Side-chain preferences of an antibody Fv against a bacterial DUF4160 protein

The surface covered by the antibody comprised a helix of a bacterial DUF4160 domain-containing protein, the loop following it, and neighbouring loops from earlier in the chain. All structures and changes in binding were computed, with none determined by experiment.

Target sequence: MPTICMFRGIKVYINYRDHLPPHFHAEYGEYSCCITIDDIELLNGCMPNKQLKMLYGWAALHQEELKEDWYLAKLQKELFSIEPLK

Starting Fv: VH: EVQLVQSGAEVKKPGESLKISCKGSGYTFTRSSIGWVRQMPGKGLEWMGDINPKNSKITYSEKFKVQVTISADKSISTAYLQWSSLKASDTAMYYCAREAERGSPYSSGALDYWGQGTLVTVSS VL: DIVMTQTPLSLSVTPGQPASISCRSSQSPPDKYPDLGRHWYLQKPGQSPQLLIYKASKRASGVPDRFSGSGSGTDFTLKISRVEAEDVGVYYCSQYYELPLTFGQGTKVEIK

Folding the sequences together gives this model.
Amino acid sequence: MPTICMFRGIKVYINYRDHLPPHFHAEYGEYSCCITIDDIELLNGCMPNKQLKMLYGWAALHQEELKEDWYLAKLQKELFSIEPLK
Amino acid sequence: EVQLVQSGAEVKKPGESLKISCKGSGYTFTRSSIGWVRQMPGKGLEWMGDINPKNSKITYSEKFKVQVTISADKSISTAYLQWSSLKASDTAMYYCAREAERGSPYSSGALDYWGQGTLVTVSS
Amino acid sequence: DIVMTQTPLSLSVTPGQPASISCRSSQSPPDKYPDLGRHWYLQKPGQSPQLLIYKASKRASGVPDRFSGSGSGTDFTLKISRVEAEDVGVYYCSQYYELPLTFGQGTKVEIK
Repeated sequence: MPTICMFRGIKVYINYRDHLPPHFHAEYGEYSCCITIDDIELLNGCMPNKQLKMLYGWAALHQEELKEDWYLAKLQKELFSIEPLK
Repeated sequence: EVQLVQSGAEVKKPGESLKISCKGSGYTFTRSSIGWVRQMPGKGLEWMGDINPKNSKITYSEKFKVQVTISADKSISTAYLQWSSLKASDTAMYYCAREAERGSPYSSGALDYWGQGTLVTVSS
Repeated sequence: DIVMTQTPLSLSVTPGQPASISCRSSQSPPDKYPDLGRHWYLQKPGQSPQLLIYKASKRASGVPDRFSGSGSGTDFTLKISRVEAEDVGVYYCSQYYELPLTFGQGTKVEIK
């Protein structure tokens, strides 16, 4: 599971050759969720509201980078790290 | 100022070994993969494979997987293509090319800088 | 492997006239972002190939705005609004939205 970002106790990663729609995974303590890249919406799982809002903001700022990491993951190539929130 | 400089032309006989080189400069060598592209005389371009110099991960086109070995030495910013036993059908121009740096305007997968080519002639 | 088929394979153009080169892939792109892996290269006579268009439609550094790219589905097109003498050479499309990277067979552009 290639980690692409960590901030404020949240770990973000994208799985190689994951299914559509394009999404990333986030973990925070015992919580985990998937968030879509195009619409930046909770796809499944759960996340405390504060962390979910931070993830939405971070994803909006870095949407193009998330798309490129999704593309790289599809090809099973090395993903790049994305700047943490603030 | 990114440059890829390849080793000079080679004239070989069938059965001989050969290792050609591609030296990168003007960028951080470990931040980009280096691909190899064959162009047979009068023909188009064929991607042979690439190497990520950071972790030495190699991807081969299946056509070339048993024909050549791709390698790199990151301490001298150099990638290599080698044959253990050349065939006349290996006569071609061989280019190295850099895959665009991650996070660049070109994104991964674009071959944004190319070497000058190494002509390999294999004749009996 | 994805086969990229270019049409035409040869094109003879009067200077100042438009040119269009089509590239068609053998399979539908399996990923949502196939534009990231769609590129065009130009190989001028006696030279190495050079990147011309990346991400389907974006011009590489130094490429004049008379060059444009577009694509959807299996189709990918390069257009030159007004061909100039310096545009002669062989144009190659490529895809890298599946492994291995594959090139089209090339389109030779000449001046009439």

Numbering is sequential along each chain. Antibody residues are marked heavy or light, and all others belong to the target.

The first variant had phenylalanine in place of heavy Ser108 and leucine in place of light Gly37, both of which had only grazed Tyr71. Predicted affinity was essentially unchanged, and the starting design remained the running best. The phenylalanine lay against Glu68, Tyr71, Leu72 and Leu75, and the leucine against Tyr71, but light Asp31 lost its contacts with Trp70 and Lys74, perhaps cancelling the gain.

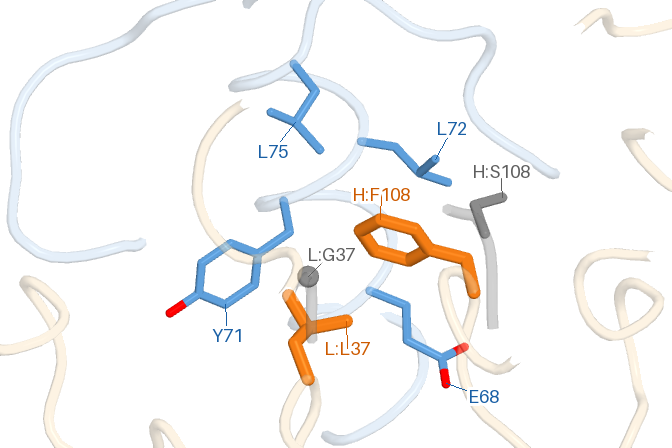
Phenylalanine in place of heavy Ser108 and leucine in place of light Gly37 near Tyr71, with old side chains gray, new ones orange and target residues blue. Throughout, dashed lines are the polar contacts of just the one model drawn; the description keeps to bonds found in a majority of the models.

Leucine in place of heavy Gly109 came with histidine in place of light Tyr97. The glycine had made no lasting contact, while the tyrosine had brushed Tyr71, Lys74 and Leu75. Predicted affinity rose sharply, and this variant became the running best. The leucine nestled against Tyr71, Leu72 and Lys77, and the backbone of heavy Ser108 gained a hydrogen bond to Tyr71. Since the histidine stayed peripheral, burial of nonpolar surface by the leucine seemed the likelier cause, although neither mutation was tried alone.

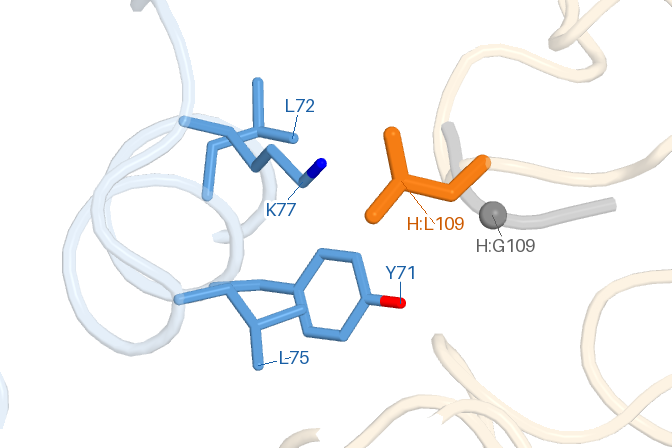
Leucine in place of heavy Gly109, with Tyr71, Leu72, Leu75 and Lys77.

Asparagine in place of heavy Arg102 was paired with glutamate in place of light Tyr33. The arginine had formed a salt bridge with Glu78 and touched Phe80; the tyrosine had rested against Pro22, Lys67 and Trp70 and hydrogen-bonded to Asp38. The variant came out behind in the prediction. Asparagine scarcely reached Glu78, and glutamate paired with Lys67 but sat close to Asp38. Lost packing and repulsion between the acids probably outweighed the new salt bridge.

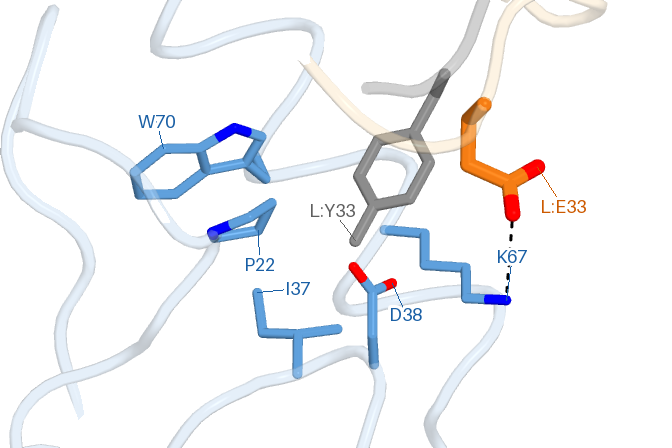
Glutamate in place of light Tyr33, with Pro22, Asp38, Lys67 and Trp70.

The next variant carried glycine in place of heavy Ser108, which had hydrogen-bonded to Glu68 and Tyr71, and aspartate in place of light Leu99, which had no regular partner. The pair was predicted to stabilize the complex and entered the running best. Glycine kept the backbone bond to Tyr71, and aspartate merely skimmed Leu75. Bonds to Glu68 and the salt bridge from heavy Arg102 were lost, so the contacts did not explain the improvement.

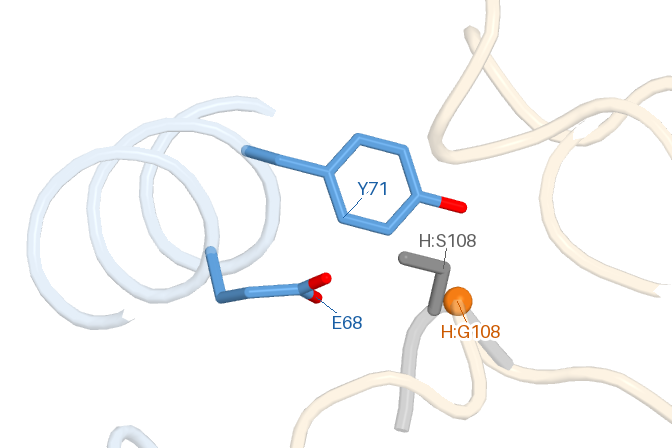
Glycine in place of heavy Ser108, with Glu68 and Tyr71.

Arginine in place of heavy Leu109 was combined with alanine in place of light Glu98 and proline in place of light Asp99. The leucine had packed against Tyr71, Leu72 and Lys77, whereas both acids had grazed Leu75. Predicted affinity fell steeply. The antibody shifted on the target, the arginine only brushed Glu68, and heavy-chain bonds to Gln76, Lys77 and Glu78 broke. A long cation probably suited the leucine's site poorly, though the light-chain mutations may have contributed.

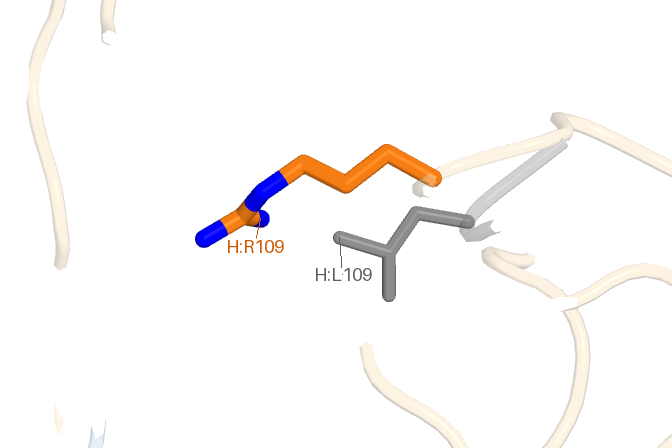
Arginine in place of heavy Leu109, with the previous binder superimposed on the new pose.

Arginine in place of light Lys32, which had touched Leu20, accompanied tryptophan in place of light Leu36, which had lain along Lys67, Glu68 and Tyr71. These mutations were predicted to destabilize the complex. Arginine reached Pro22 and paired with Asp38, while tryptophan found no new partners. Light Lys55 lost its salt bridge to Glu68, possibly disturbed by the large ring.

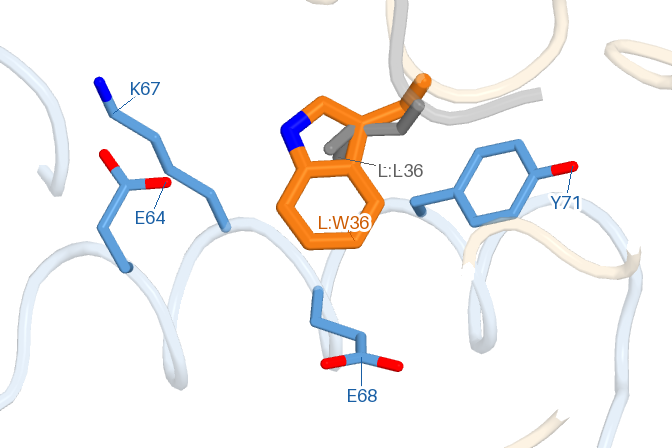
Tryptophan in place of light Leu36, with Lys67, Glu68 and Tyr71.

Another variant had histidine in place of heavy Asn52 and methionine in place of light Tyr96. The asparagine had lightly touched Glu78; the tyrosine had packed against Leu75 and Lys77, hydrogen-bonding to Lys77 and, through its backbone, to Tyr71. The prediction put this variant far behind. Histidine remained marginal, and methionine kept only the backbone bond, suggesting that the tyrosine side chain mattered.

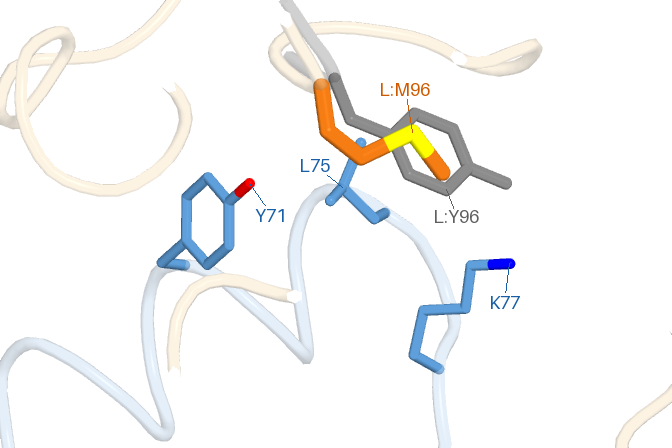
Methionine in place of light Tyr96, with Tyr71, Leu75 and Lys77.

Phenylalanine in place of light Gly37, at the edge of Tyr71, was tried with glycine in place of light Tyr96, the partner of Tyr71, Leu75 and Lys77. A large fall in predicted affinity followed. The new glycine hardly reached Leu75. Phenylalanine met Tyr71 and Leu72, but heavy Gly108, heavy Leu109 and light Leu36 all lost their hold on Tyr71, as though the added ring had displaced them.

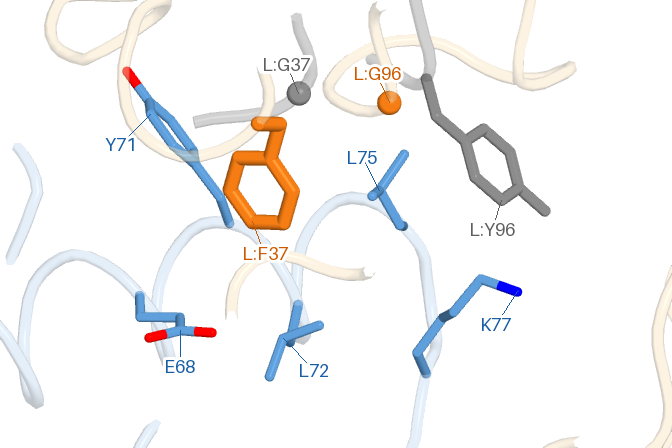
Glycine in place of light Tyr96 and phenylalanine in place of light Gly37, with Tyr71, Leu72, Leu75 and Lys77.

Lysine in place of light Tyr33 came with isoleucine in place of light Glu98. The tyrosine had spanned Pro22, Asp38, Lys67 and Trp70, and the glutamate had skimmed Leu75. Predicted affinity fell. Isoleucine added nothing, while lysine paired with Asp38 and still touched Lys67 but gave up Pro22 and Trp70. Neither charge tried here seemed able to replace the ring's broad packing.

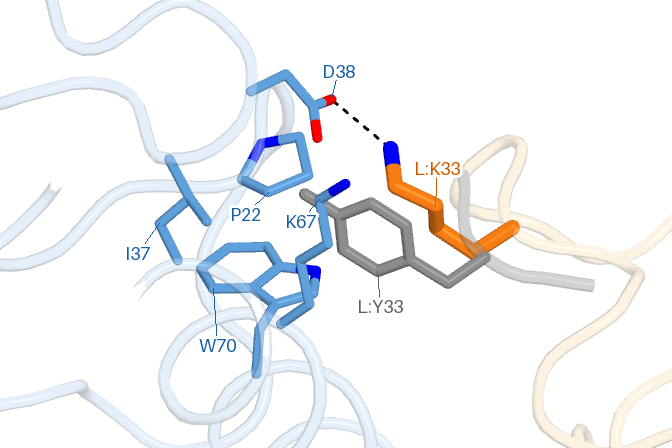
Lysine in place of light Tyr33, with Pro22, Asp38, Lys67 and Trp70.

Phenylalanine was then put in place of both heavy Gly108, whose backbone had bonded to Tyr71, and light Tyr96, which had engaged Tyr71, Leu75 and Lys77. The combination was predicted to destabilize the complex greatly. Heavy Phe108 covered Glu68, Tyr71 and Leu72, but light Phe96 lacked the hydrogen bond to Lys77 and the contact with Leu75. The missing hydroxyl was a plausible cause, as was crowding beside heavy Leu109, which had been absent when heavy Phe108 was first tried.

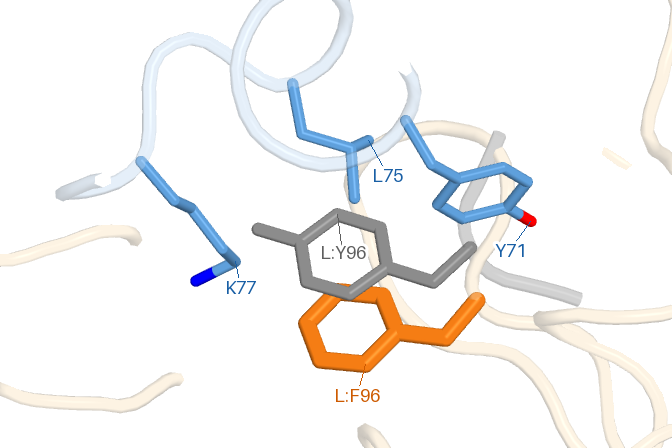
Phenylalanine in place of light Tyr96, with Tyr71, Leu75 and Lys77.

Histidine in place of heavy Tyr106, which had no persistent contact, was joined by valine in place of both heavy Leu109 and light Tyr96, which between them had held Tyr71, Leu72, Leu75 and Lys77. This variant came out far behind in the prediction. Histidine found no partner, heavy Val109 touched only Leu75, and light Val96 kept only its backbone bond. Valine was probably too short to reproduce the packing.

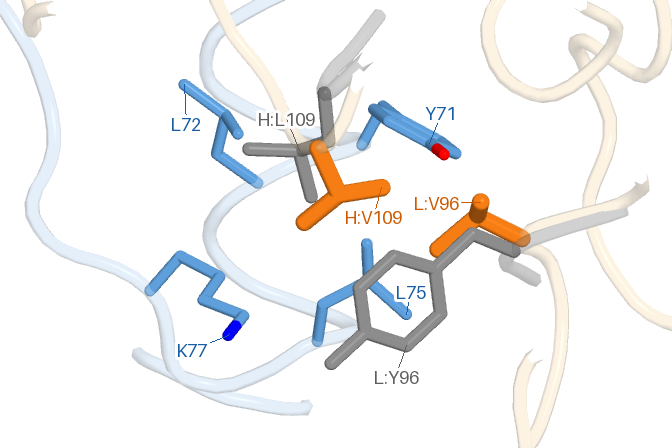
Valine in place of heavy Leu109 and light Tyr96, with Tyr71, Leu72, Leu75 and Lys77.

Asparagine in place of heavy Thr28, which lay outside the interface, accompanied leucine in place of light Pro30, which had brushed Leu20 and Lys74. Predicted affinity held level, and the running best was retained. Both new residues were as peripheral as the old, which probably explained the tolerance.

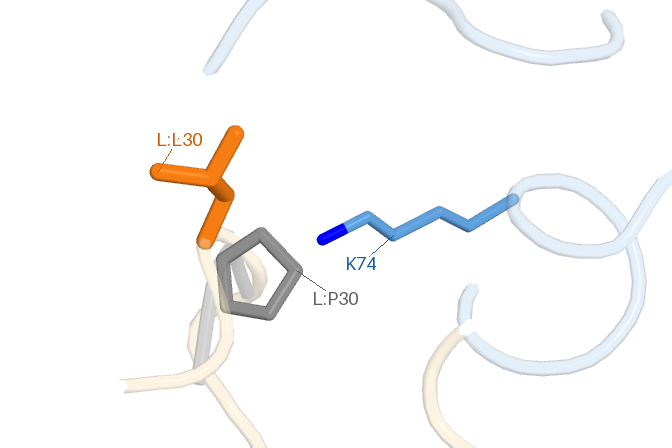
Leucine in place of light Pro30, with Lys74.

Tyrosine was introduced in place of both heavy Pro105, which had no settled contact, and light Leu36, which had rested on Lys67, Glu68 and Tyr71. The prediction placed the variant behind. Heavy Tyr105 stayed unengaged, while light Tyr36 kept the leucine's partners and added a hydrogen bond to Glu64. These contacts offered no explanation for the loss.

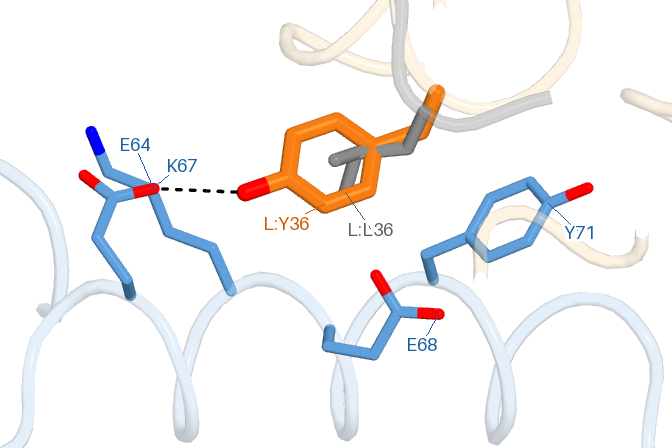
Tyrosine in place of light Leu36, with Glu64, Lys67, Glu68 and Tyr71.

Arginine in place of heavy Tyr106, which had been largely free of the target, was paired with leucine in place of light Gly37, which had grazed Tyr71. Predicted affinity fell markedly. Arginine only approached Glu68; the leucine packed against Tyr71, while heavy Gly108 and heavy Leu109 lost contact with that ring. The same leucine had been tolerated in a variant with heavy Gly109, suggesting that it now competed with heavy Leu109, although the arginine could also have been responsible.

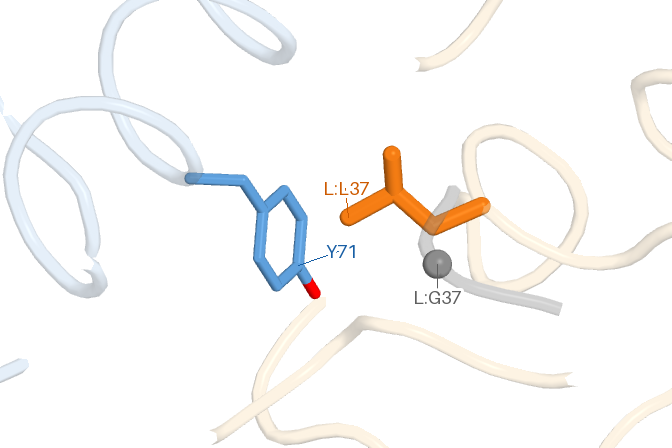
Leucine in place of light Gly37, with Tyr71.

Aspartate in place of light Pro30 came with tryptophan in place of light Gly37. The proline had been in slight contact with Leu20 and Lys74, and the glycine with Tyr71. The mutations were predicted to destabilize the complex. Aspartate formed a salt bridge with Lys74 and tryptophan lay on Tyr71, but heavy Gly108 lost its bond to Tyr71, again consistent with crowding.

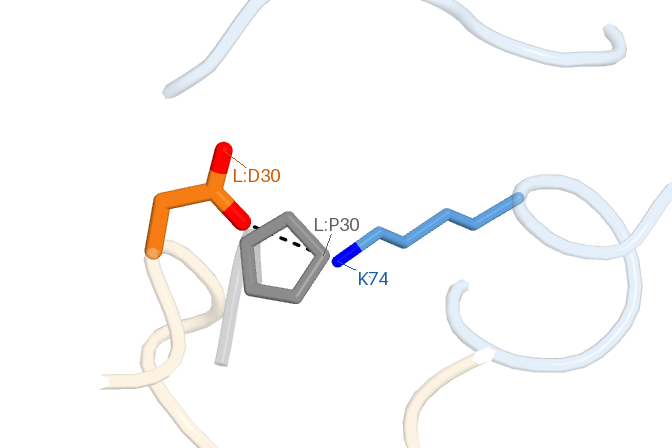
Aspartate in place of light Pro30, with Lys74.

A further variant combined aspartate in place of heavy Ser33, lysine in place of light Pro30 and glycine in place of light Lys32. The serine had lacked a stable partner, the proline had skimmed Leu20 and Lys74, and the old lysine had leaned on Leu20. The variant came out ahead in the prediction and became the running best. Aspartate joined heavy Asp50 and heavy Glu99 in pairing with Lys77, and heavy Arg102 regained Glu78. Both new light-chain residues made only glancing contact, so the added salt bridges were a likely, though unisolated, cause.

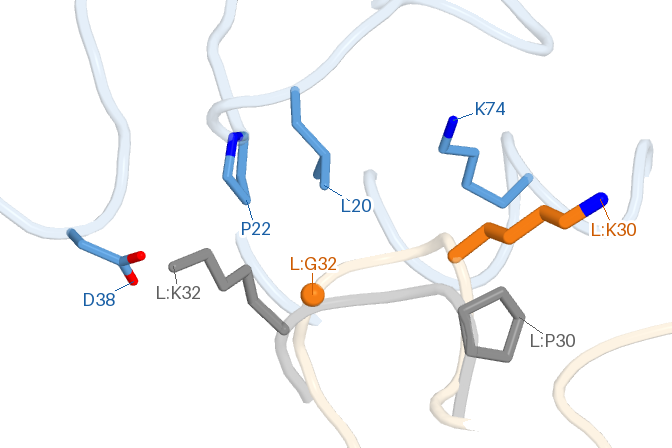
Lysine in place of light Pro30 and glycine in place of light Lys32, with Leu20, Pro22, Asp38 and Lys74.

Threonine in place of heavy Ile58, which made no consistent contact, was tried with serine in place of heavy Gly108, whose backbone now bonded to Glu68 and Tyr71. The prediction was about even, leaving the running best unchanged. Serine bonded to both residues and packed against Tyr71, suggesting that either small residue fitted and that glycine alone might not account for the earlier gain.

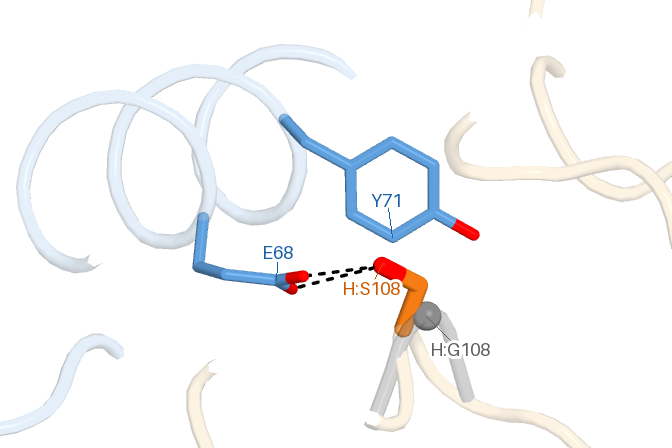
Serine in place of heavy Gly108, with Glu68 and Tyr71.

Alanine in place of heavy Gly103, at the fringe of Phe80, accompanied isoleucine in place of light Asp31, which had touched Lys74 and made a backbone bond to Trp70. Predicted affinity fell. Both kept those contacts and isoleucine added Tyr71, while heavy Lys54 stopped packing against Glu78. That packing had also vanished without penalty in the preceding variant, so the cause remained unclear.

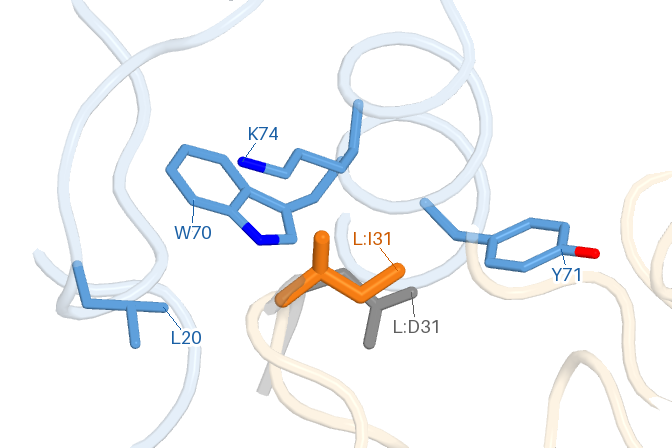
Isoleucine in place of light Asp31, with Trp70, Tyr71 and Lys74.

The best design overall carried Asp33, Gly108 and Leu109 in the heavy chain and Lys30, Gly32, His97 and Asp99 in the light chain. It came out far ahead of the start in the prediction, with a confidently modelled interface.

Final Fv: VH: EVQLVQSGAEVKKPGESLKISCKGSGYTFTRSDIGWVRQMPGKGLEWMGDINPKNSKITYSEKFKVQVTISADKSISTAYLQWSSLKASDTAMYYCAREAERGSPYSGLALDYWGQGTLVTVSS VL: DIVMTQTPLSLSVTPGQPASISCRSSQSPKDGYPDLGRHWYLQKPGQSPQLLIYKASKRASGVPDRFSGSGSGTDFTLKISRVEAEDVGVYYCSQYHEDPLTFGQGTKVEIK

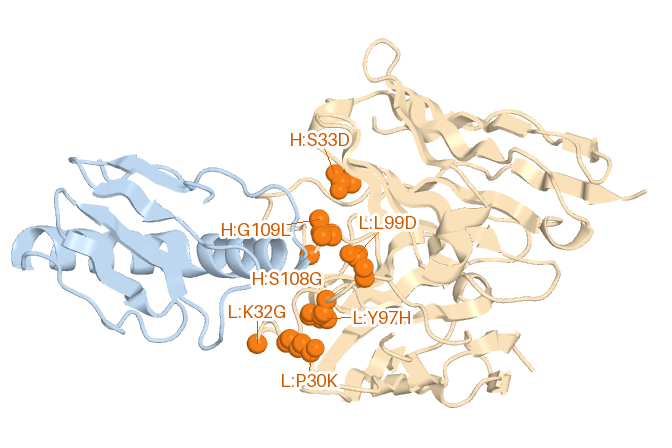
The final complex, with the target pale blue, the binder pale orange and side chains differing from the start as orange spheres.

Taken together, the predictions favored a binder centred on Tyr71 and Lys77. They preferred leucine at heavy 109, against Tyr71 and Leu72, and tyrosine at light 96, packing against Leu75 and hydrogen-bonding to Lys77. Acids at heavy 33, 50 and 99 surrounded Lys77, while heavy Lys54 and heavy Arg102 complemented Glu78. Along the light-chain side, tyrosine at light 33 best covered Pro22, Asp38 and Trp70, and leucine at light 36 suited the helix. With the caveat that mutations were always tested in combination, the predictions argued against replacing either tyrosine, shortening or charging heavy 109, or placing aromatics at light 36. Once heavy Leu109 was present, they favored small residues at heavy 108 and light 37, even where larger ones would have added contacts.